# Tuning a minibinder against a transposase IS200-like domain-containing protein

Target sequence: MGVTLRTNANIAFQCAYHVVWCPKYRRKVIGGRMERRLKEIIVEVIEEKGAWLIEMETMPDHVHLLVEVDPQYGVHKLVKAIKGRSSRLLREEFPWLRSRLPSLWTNSYFVATVGGAPLSVIKRYVETQKDR

Starting binder: QEKSGNANVSIEELDRLIRAAREEGDEEALRAFEEYKRLKQQGRVSSESIAKYAIAWALFMADLE

Here is the predicted structure of the unmutated complex.
Amino acid sequence: MGVTLRTNANIAFQCAYHVVWCPKYRRKVIGGRMERRLKEIIVEVIEEKGAWLIEMETMPDHVHLLVEVDPQYGVHKLVKAIKGRSSRLLREEFPWLRSRLPSLWTNSYFVATVGGAPLSVIKRYVETQKDR
Amino acid sequence: QEKSGNANVSIEELDRLIRAAREEGDEEALRAFEEYKRLKQQGRVSSESIAKYAIAWALFMADLE
């Protein structure tokens, strides 16, 4: 399944990313009600920032997202928004996170572009825009 | 200061990651970094191999913090 091309006022684009990060010290804290809240918060931030969630997988010791984001906003800004809001809300809602960890998330995270749509799909999309 | 990993990693940086994983005794990271290096050298990098490398990188870096 390819990623749908997105547009803004200036250009057509496709900007899908793998994003991976971990709890501090790779602690296995993601589960149960905390996991459900984490997923809700991720969806809320993604929607608020106008990004698109393609896939989400949470494991006890990491989060993996496949997201599409407007390059003018940027994936790094999206990741920071997700990590920041989730850290604040989850530590408030689950006080045991405060007693177990000095901060919820590691400083590091992985971001990589993903080839979402085949080249033929992108070329066809561009060609059809000229016919309008 | 946040650090980020990138799928367009050089062979030199991959060699550094492999050495670090070996020094830490992290067999899972070592295997994943060696496999990704092999795939890059063969020009066979895919979305799946990038995802596997991404997870291994993030887990390895988290263990170092």
């Amino acid at each position: 399944m390819g990623v749908t091309l997105r547009t803004n006022a200036n250009i057509a684009f496709q900007c899908a990313y793998h994003v991976v990060w971990c709890p501090k010290y790779r602690r296995k804290v993601i589960g149960g009600r905390m996991e459900r809240r984490l997923k809700e918060i991720i969806v809320e931030v993604i929607e608020e920032k106008g990004a698109w969630l393609i896939e989400m997988e949470t494991m006890p010791d990491h989060v993996h997202l496949l997201v599409e984001v407007d390059p003018q906003y940027g994936v790094h800004k999206l990741v920071k928004a997700i990590k920041g809001r989730s850290s604040r809300l989850l530590r408030e809602e689950f006080p045991w996170l405060r007693s177990r960890l000095p901060s919820l998330w590691t400083n590091s995270y992985f971001v990589a572009t993903v080839g979402g749509a085949p080249l033929s799909v992108i070329k066809r999309y561009v060609e059809t825009q000229k016919d309008r | 200061q946040e650090k980020s990993g990138n799928a367009n990693v050089s062979i030199e940086e991959l060699d550094r990651l492999i050495r670090a994983a070996r020094e830490e005794g992290d067999e899972e990271a070592l295997r994943a970094f060696e496999e990704y290096k092999r795939l890059k050298q063969q020009g066979r990098v895919s979305s799946e191999s990038i995802a596997k490398y991404a997870i291994a990188w993030a887990l390895f870096m988290a263990d170092l913090e």

All structures and effects here are computed, with each outcome resting on a model's assessment of the interface rather than on a measurement.

## 1. Ala54Gly and Asp63Glu

With Ala54Gly and Asp63Glu, the design ranks about level with the starting sequence. Both sit in the binder's third helix. Glycine gives up most of alanine's contact with target Phe110, while binder Ile50 now reaches that ring. Glu63 keeps the negative charge and the salt bridge to target Arg26, which may explain why the swap is tolerated. Neither mutation is kept.

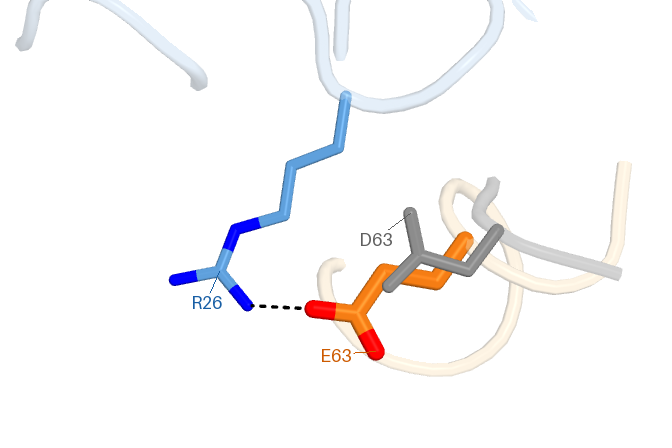
Asp63Glu beside target Arg26, with the old side chain in gray, the new one in orange and target residues in blue. Here and below, any dashes link polar atoms that lie close in one sampled model; a bond that most other predictions lack is treated as absent in the text.

## 2. Gly5Ile and Ala7Gly

Gly5Ile and Ala7Gly leave the modelled interaction essentially unchanged. Position 5 lies in the binder's strand and hydrogen-bonds backbone to backbone with target Tyr109 and Val111. Isoleucine preserves that pairing and adds contact with Phe110. In the following loop, Gly7 makes a backbone bond to Val111, but binder Glu2 loses contact with Tyr109. The parent sequence stays.

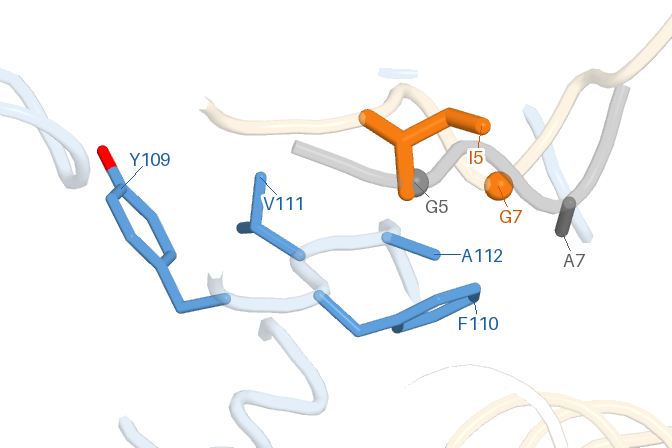
Gly5Ile and Ala7Gly with target Tyr109, Phe110, Val111 and Ala112.

## 3. Ala62Tyr

The Ala62Tyr design is expected to be a weaker binder. Ala62, late in the third helix, nestles against target Cys22 and Arg26. The model cannot place the mutant reliably, so its contacts are unknown, but a space that suits a methyl group is plausibly too tight for an aromatic ring. Alanine stays.

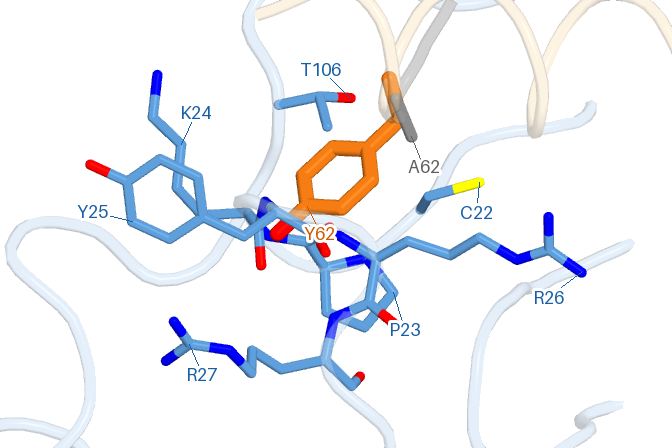
Ala62Tyr laid onto the earlier design's pose, near target Cys22, Arg26 and Thr106.

## 4. Ser47Lys and Ala51Thr

Combining Ser47Lys and Ala51Thr makes no real difference to the ranking. In the third helix, Ser47 hydrogen-bonds to target His18. Lysine instead leans against that ring and forms a salt bridge with target Glu55, perhaps an even trade. Thr51, like the alanine it replaces, only grazes target His18 and His64. Both mutations are set aside.

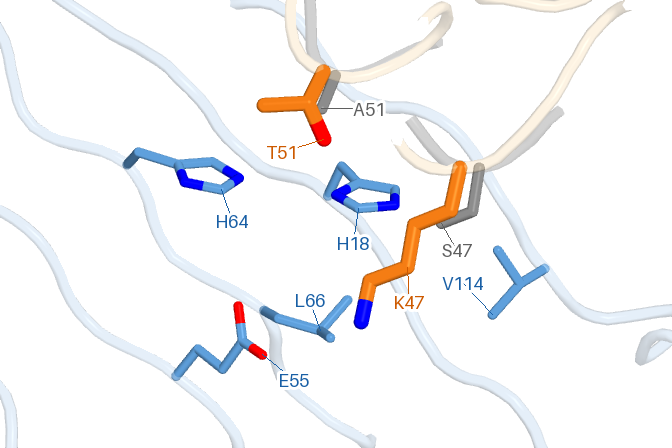
Ser47Lys and Ala51Thr near target His18, Glu55 and His64.

## 5. Ser4Tyr and Ala54Gly

When Ser4Tyr is paired with Ala54Gly, the modelled interaction gets much stronger. Ser4, in the binder's strand, touches only target Tyr109, whereas tyrosine's broad ring also covers His76 and Val111. Gly54 again has little contact with the target, and binder Ile50 again meets Phe110. Binder Asp63 also rests against target Arg26, while Lys3 loses contact with target Ser108.

Since Ala54Gly brings no net gain in design 1, the extra surface buried by Tyr4 is the likelier cause, though it is never tested alone. Both mutations enter the parent sequence.

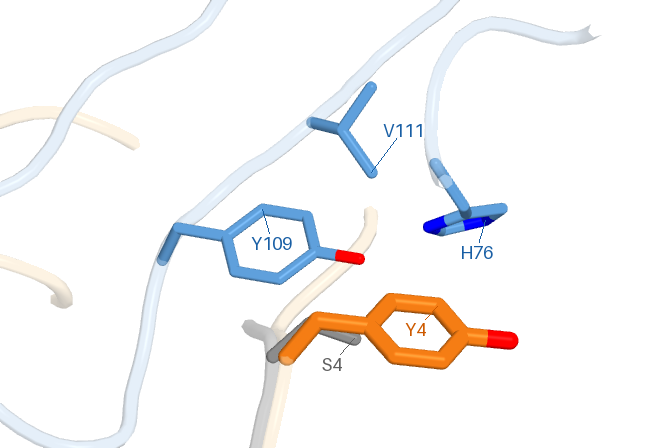
Ser4Tyr with target His76, Tyr109 and Val111.

## 6. Tyr53Phe and Glu65Asn

Tyr53Phe with Glu65Asn ranks worse than the new parent sequence. In the third helix, Phe53 maintains tyrosine's contact with target Phe110. The larger change is at the binder's C-terminus, where Glu65 forms a salt bridge with target Lys24, touches Thr106 and hydrogen-bonds to the Asn107 backbone. The shorter, neutral asparagine loses all of this and merely brushes Tyr25, making it the likelier culprit. Binder Tyr4 also slips off target His76. The pair is dropped.

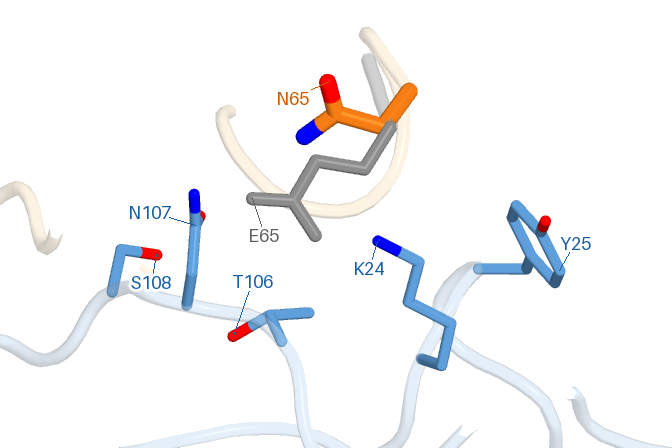
Glu65Asn beside target Lys24, Tyr25, Thr106 and Asn107.

## 7. Tyr53Val and Asp63Met

Introducing Tyr53Val and Asp63Met gives a far weaker predicted binder, with no dependable structure of the complex. Valine removes an aromatic ring that lies against target Phe110, and methionine cannot replace aspartate's salt bridge with Arg26. Either loss could be responsible, and neither mutation is kept.

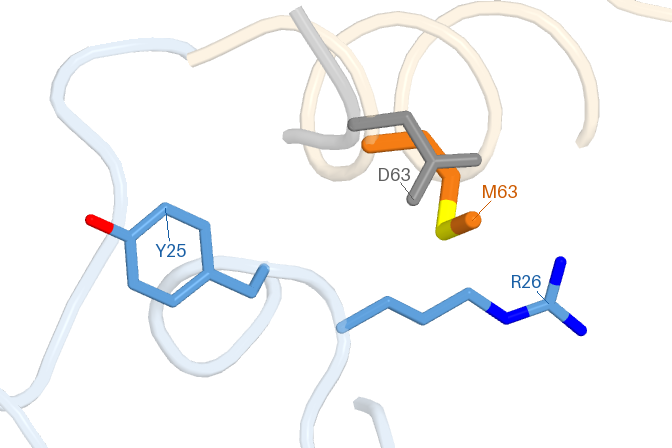
Asp63Met near target Tyr25 and Arg26.

## 8. Ala7Arg and Asp63Gly

The design carrying Ala7Arg and Asp63Gly ranks far worse, and its placement on the target is uncertain. Ala7 only skims target Phe110, Val111 and Ala112, a largely nonpolar stretch that may suit a long, charged arginine poorly. Gly63 removes the partner for target Arg26 and could also loosen the helix. The effects cannot be separated, and the parent sequence stands.

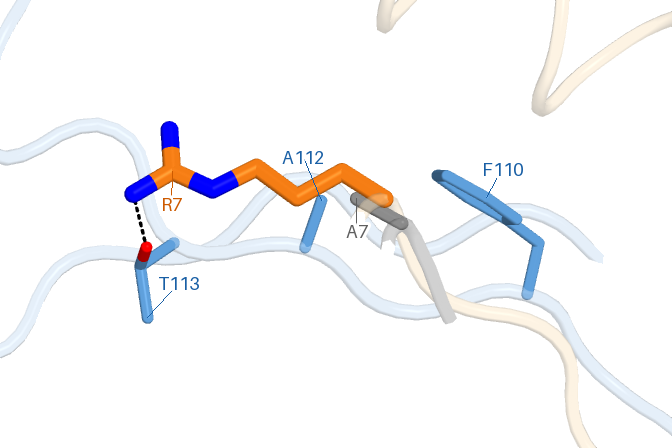
Ala7Arg near target Phe110, Ala112 and Thr113.

## 9. Asp63Ser and Glu65Asn

Asp63Ser together with Glu65Asn weakens the modelled interaction. Ser63 hardly reaches target Arg26. Asn65 makes a backbone hydrogen bond with target Tyr25 but gives up glutamate's links to Lys24, Thr106 and Asn107, and binder Tyr4 loses contact with Val111. Removing acidic groups that face a positively charged target loop is the probable cost. Both acids stay.

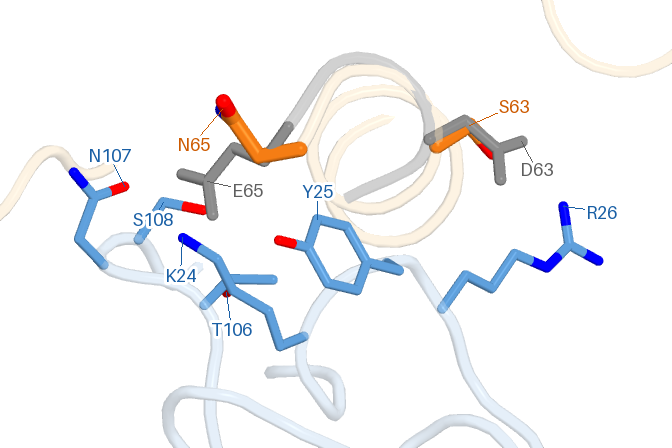
Glu65Asn and Asp63Ser along target Lys24, Tyr25, Arg26 and Thr106 to Ser108.

## 10. Leu59Asn

On its own, Leu59Asn ranks worse. From the third helix, Leu59 lies against target Arg26 and His62, while asparagine retains only Arg26. A short polar side chain probably offers too little hydrocarbon surface here, so the mutation is discarded.

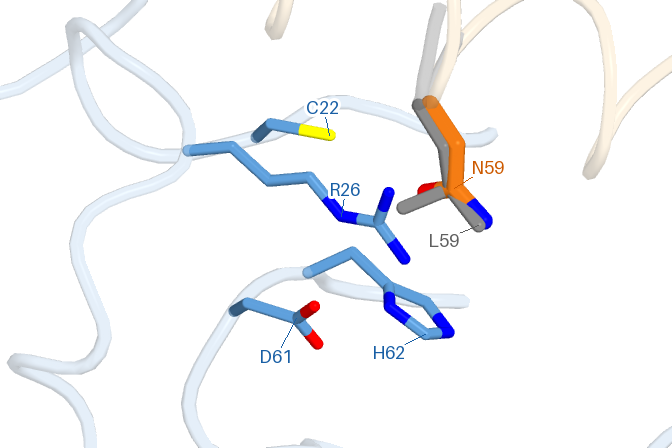
Leu59Asn among target Cys22, Arg26, Asp61 and His62.

## 11. Glu48Asp and Ile55Leu

With Glu48Asp and Ile55Leu, the design is expected to be a stronger binder. Both are in the third helix. Shortening Glu48 ends its contact with target Tyr125, leaving Asp48 without a consistent partner. At position 55, moving the side chain's branch point shifts its contact from target Val20 to His62. Leucine may fit better, and it generally favors helices more than isoleucine does, but the contacts do not clearly explain the gain. Both mutations are carried forward.

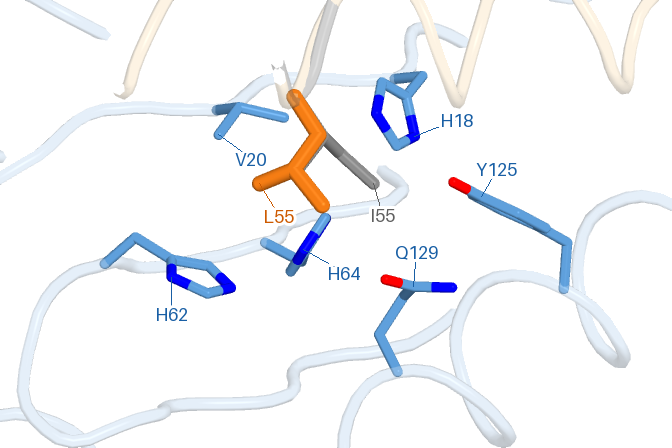
Ile55Leu near target His18, Val20, His62 and His64.

## 12. Leu59Lys

Leu59Lys strengthens the modelled interaction. Lysine stays against target Arg26 but loses leucine's contact with His62 and brings like charges close together, so the contacts do not account for the result. Asn59 also loses His62, which suggests that contact is not decisive. Lysine's long hydrocarbon stem may supply something asparagine cannot. Lys59 joins the parent sequence.

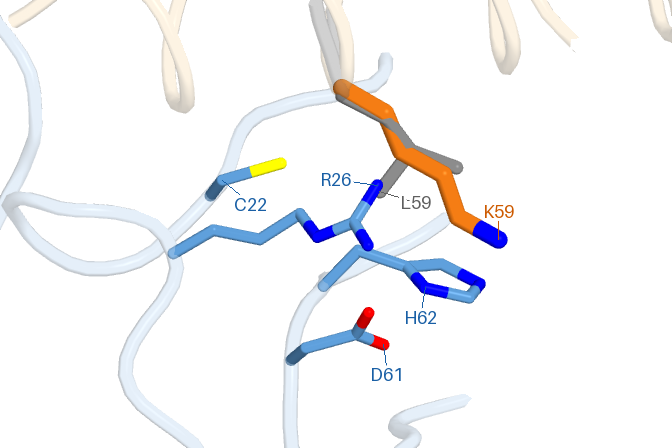
Leu59Lys with target Cys22, Arg26, Asp61 and His62.

## 13. Ala51His and Gly54Lys

Ala51His and Gly54Lys make the design rank much worse, and the model finds no convincing way to dock it. In the parent sequence, these small helix residues face the target's strands, with Ala51 just reaching His18 and Gly54 skimming Val20 and Phe110. Larger side chains at either position could hold the helix away from that surface. Neither is kept.

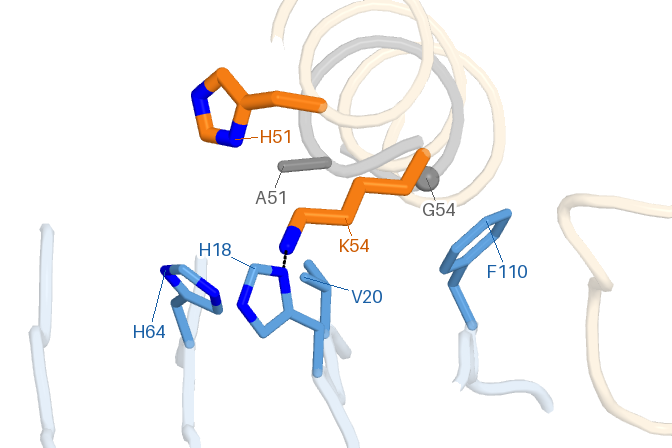
Gly54Lys and Ala51His facing target His18, Val20, His64 and Phe110.

## 14. Glu2Thr and Glu65Leu

Under Glu2Thr and Glu65Leu, the modelled interaction gets much weaker. Near the binder's N-terminus, Thr2 keeps contact with target Tyr109 but loses glutamate's salt bridge to Lys83 and its contact with Asn107. At the other end, Leu65 abandons Lys24, Thr106 and Asn107 and only grazes Tyr25. Losing a charged anchor at each end plausibly explains the large drop. Both glutamates stay.

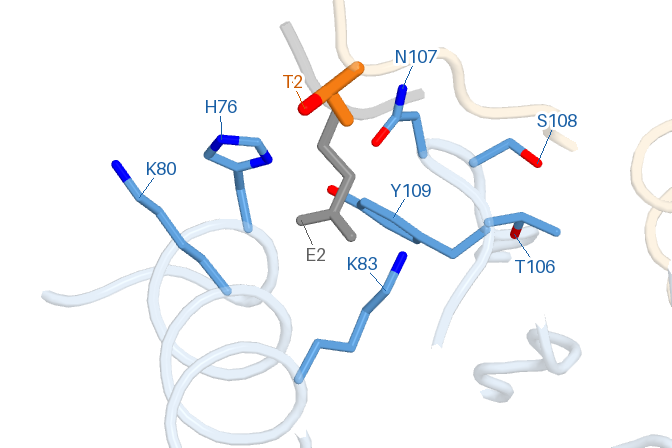
Glu2Thr near target Lys80, Lys83, Asn107 and Tyr109.

## 15. Lys3Met and Glu65Val

A weaker binder is predicted for Lys3Met with Glu65Val. Met3 preserves the strand's backbone hydrogen bonds to target Asn107 and Tyr109, which need no particular side chain. Val65 loses the salt bridge and hydrogen bond, and makes only faint contact with target Lys24 and Tyr25. As with the other Glu65 replacements, the missing carboxylate is the likely cause. The parent sequence is unchanged.

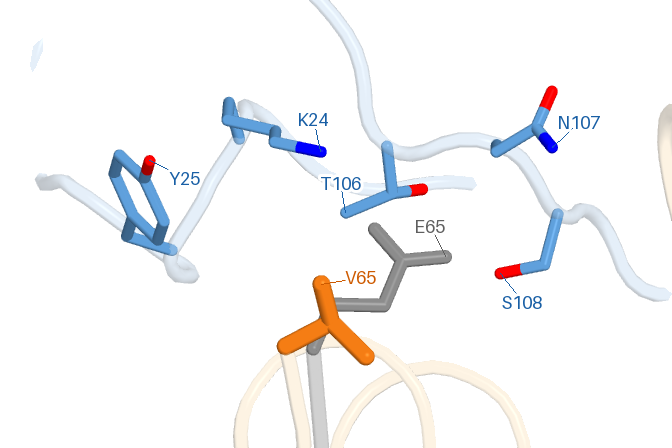
Glu65Val beside target Lys24, Tyr25, Thr106 and Asn107.

## 16. Asp26Asn and Leu55Glu

The combination of Asp26Asn and Leu55Glu ranks better. Binder position 26 sits in a loop and has no lasting target contact either way. Binder Glu55 keeps leucine's contacts with target His62 and His64, adds Val20 and hydrogen-bonds to His64, although it sits near the like-charged target Glu57.

Elsewhere, binder Glu28 forms a salt bridge with target Arg26, and binder Ser47 and Ile50 gain contacts with His18, while Asp63 lies less closely against Arg26. The new bond to His64 may help, but an indirect effect of Asn26 cannot be excluded. Both mutations are kept.

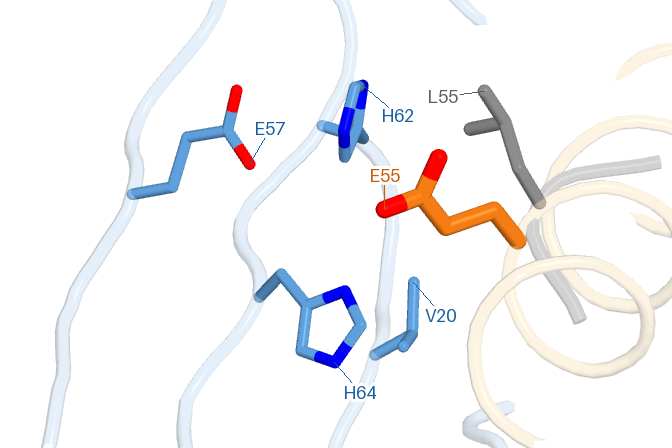
Leu55Glu with target Val20, Glu57, His62 and His64.

## What the predictions favor

Design 16 is the best overall and ranks far better than the start, with a confidently modelled interface. It carries Ser4Tyr, Asp26Asn, Glu48Asp, Ala54Gly, Ile55Glu (by way of leucine) and Leu59Lys.

Final binder: QEKYGNANVSIEELDRLIRAAREEGNEEALRAFEEYKRLKQQGRVSSDSIAKYGEAWAKFMADLE

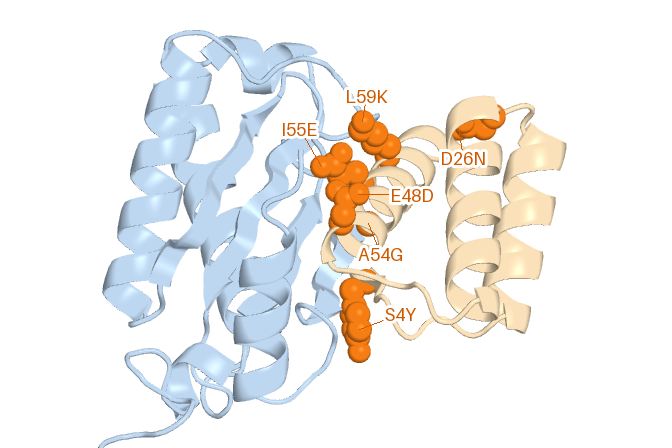
The final complex, with the target in pale blue, the binder in pale orange and side chains that differ from the start as orange spheres.

The predictions favor a binder strand that pairs through positions 3 and 5 with the target backbone at Asn107, Tyr109 and Val111. Between them, a large aromatic residue at position 4 can cover target His76 and Tyr109.

Along the third helix, Ile50, Tyr53 and Trp57 surround target Phe110, and Ala58 meets Val20. Small residues suit binder positions 51, 54 and 62. Position 55 accepts leucine or a glutamate that can hydrogen-bond to target His64, and position 59 does better with lysine or leucine than with asparagine.

Acidic side chains meet the target's positive charges: Glu2 pairs with Lys83, Glu65 with Lys24, and Asp63 and Glu28 with Arg26. Every design that removes the acid at 2, 63 or 65 ranks worse, though always alongside another mutation. The main things to avoid are neutralizing those positions and adding bulk where the helix lies close to the target.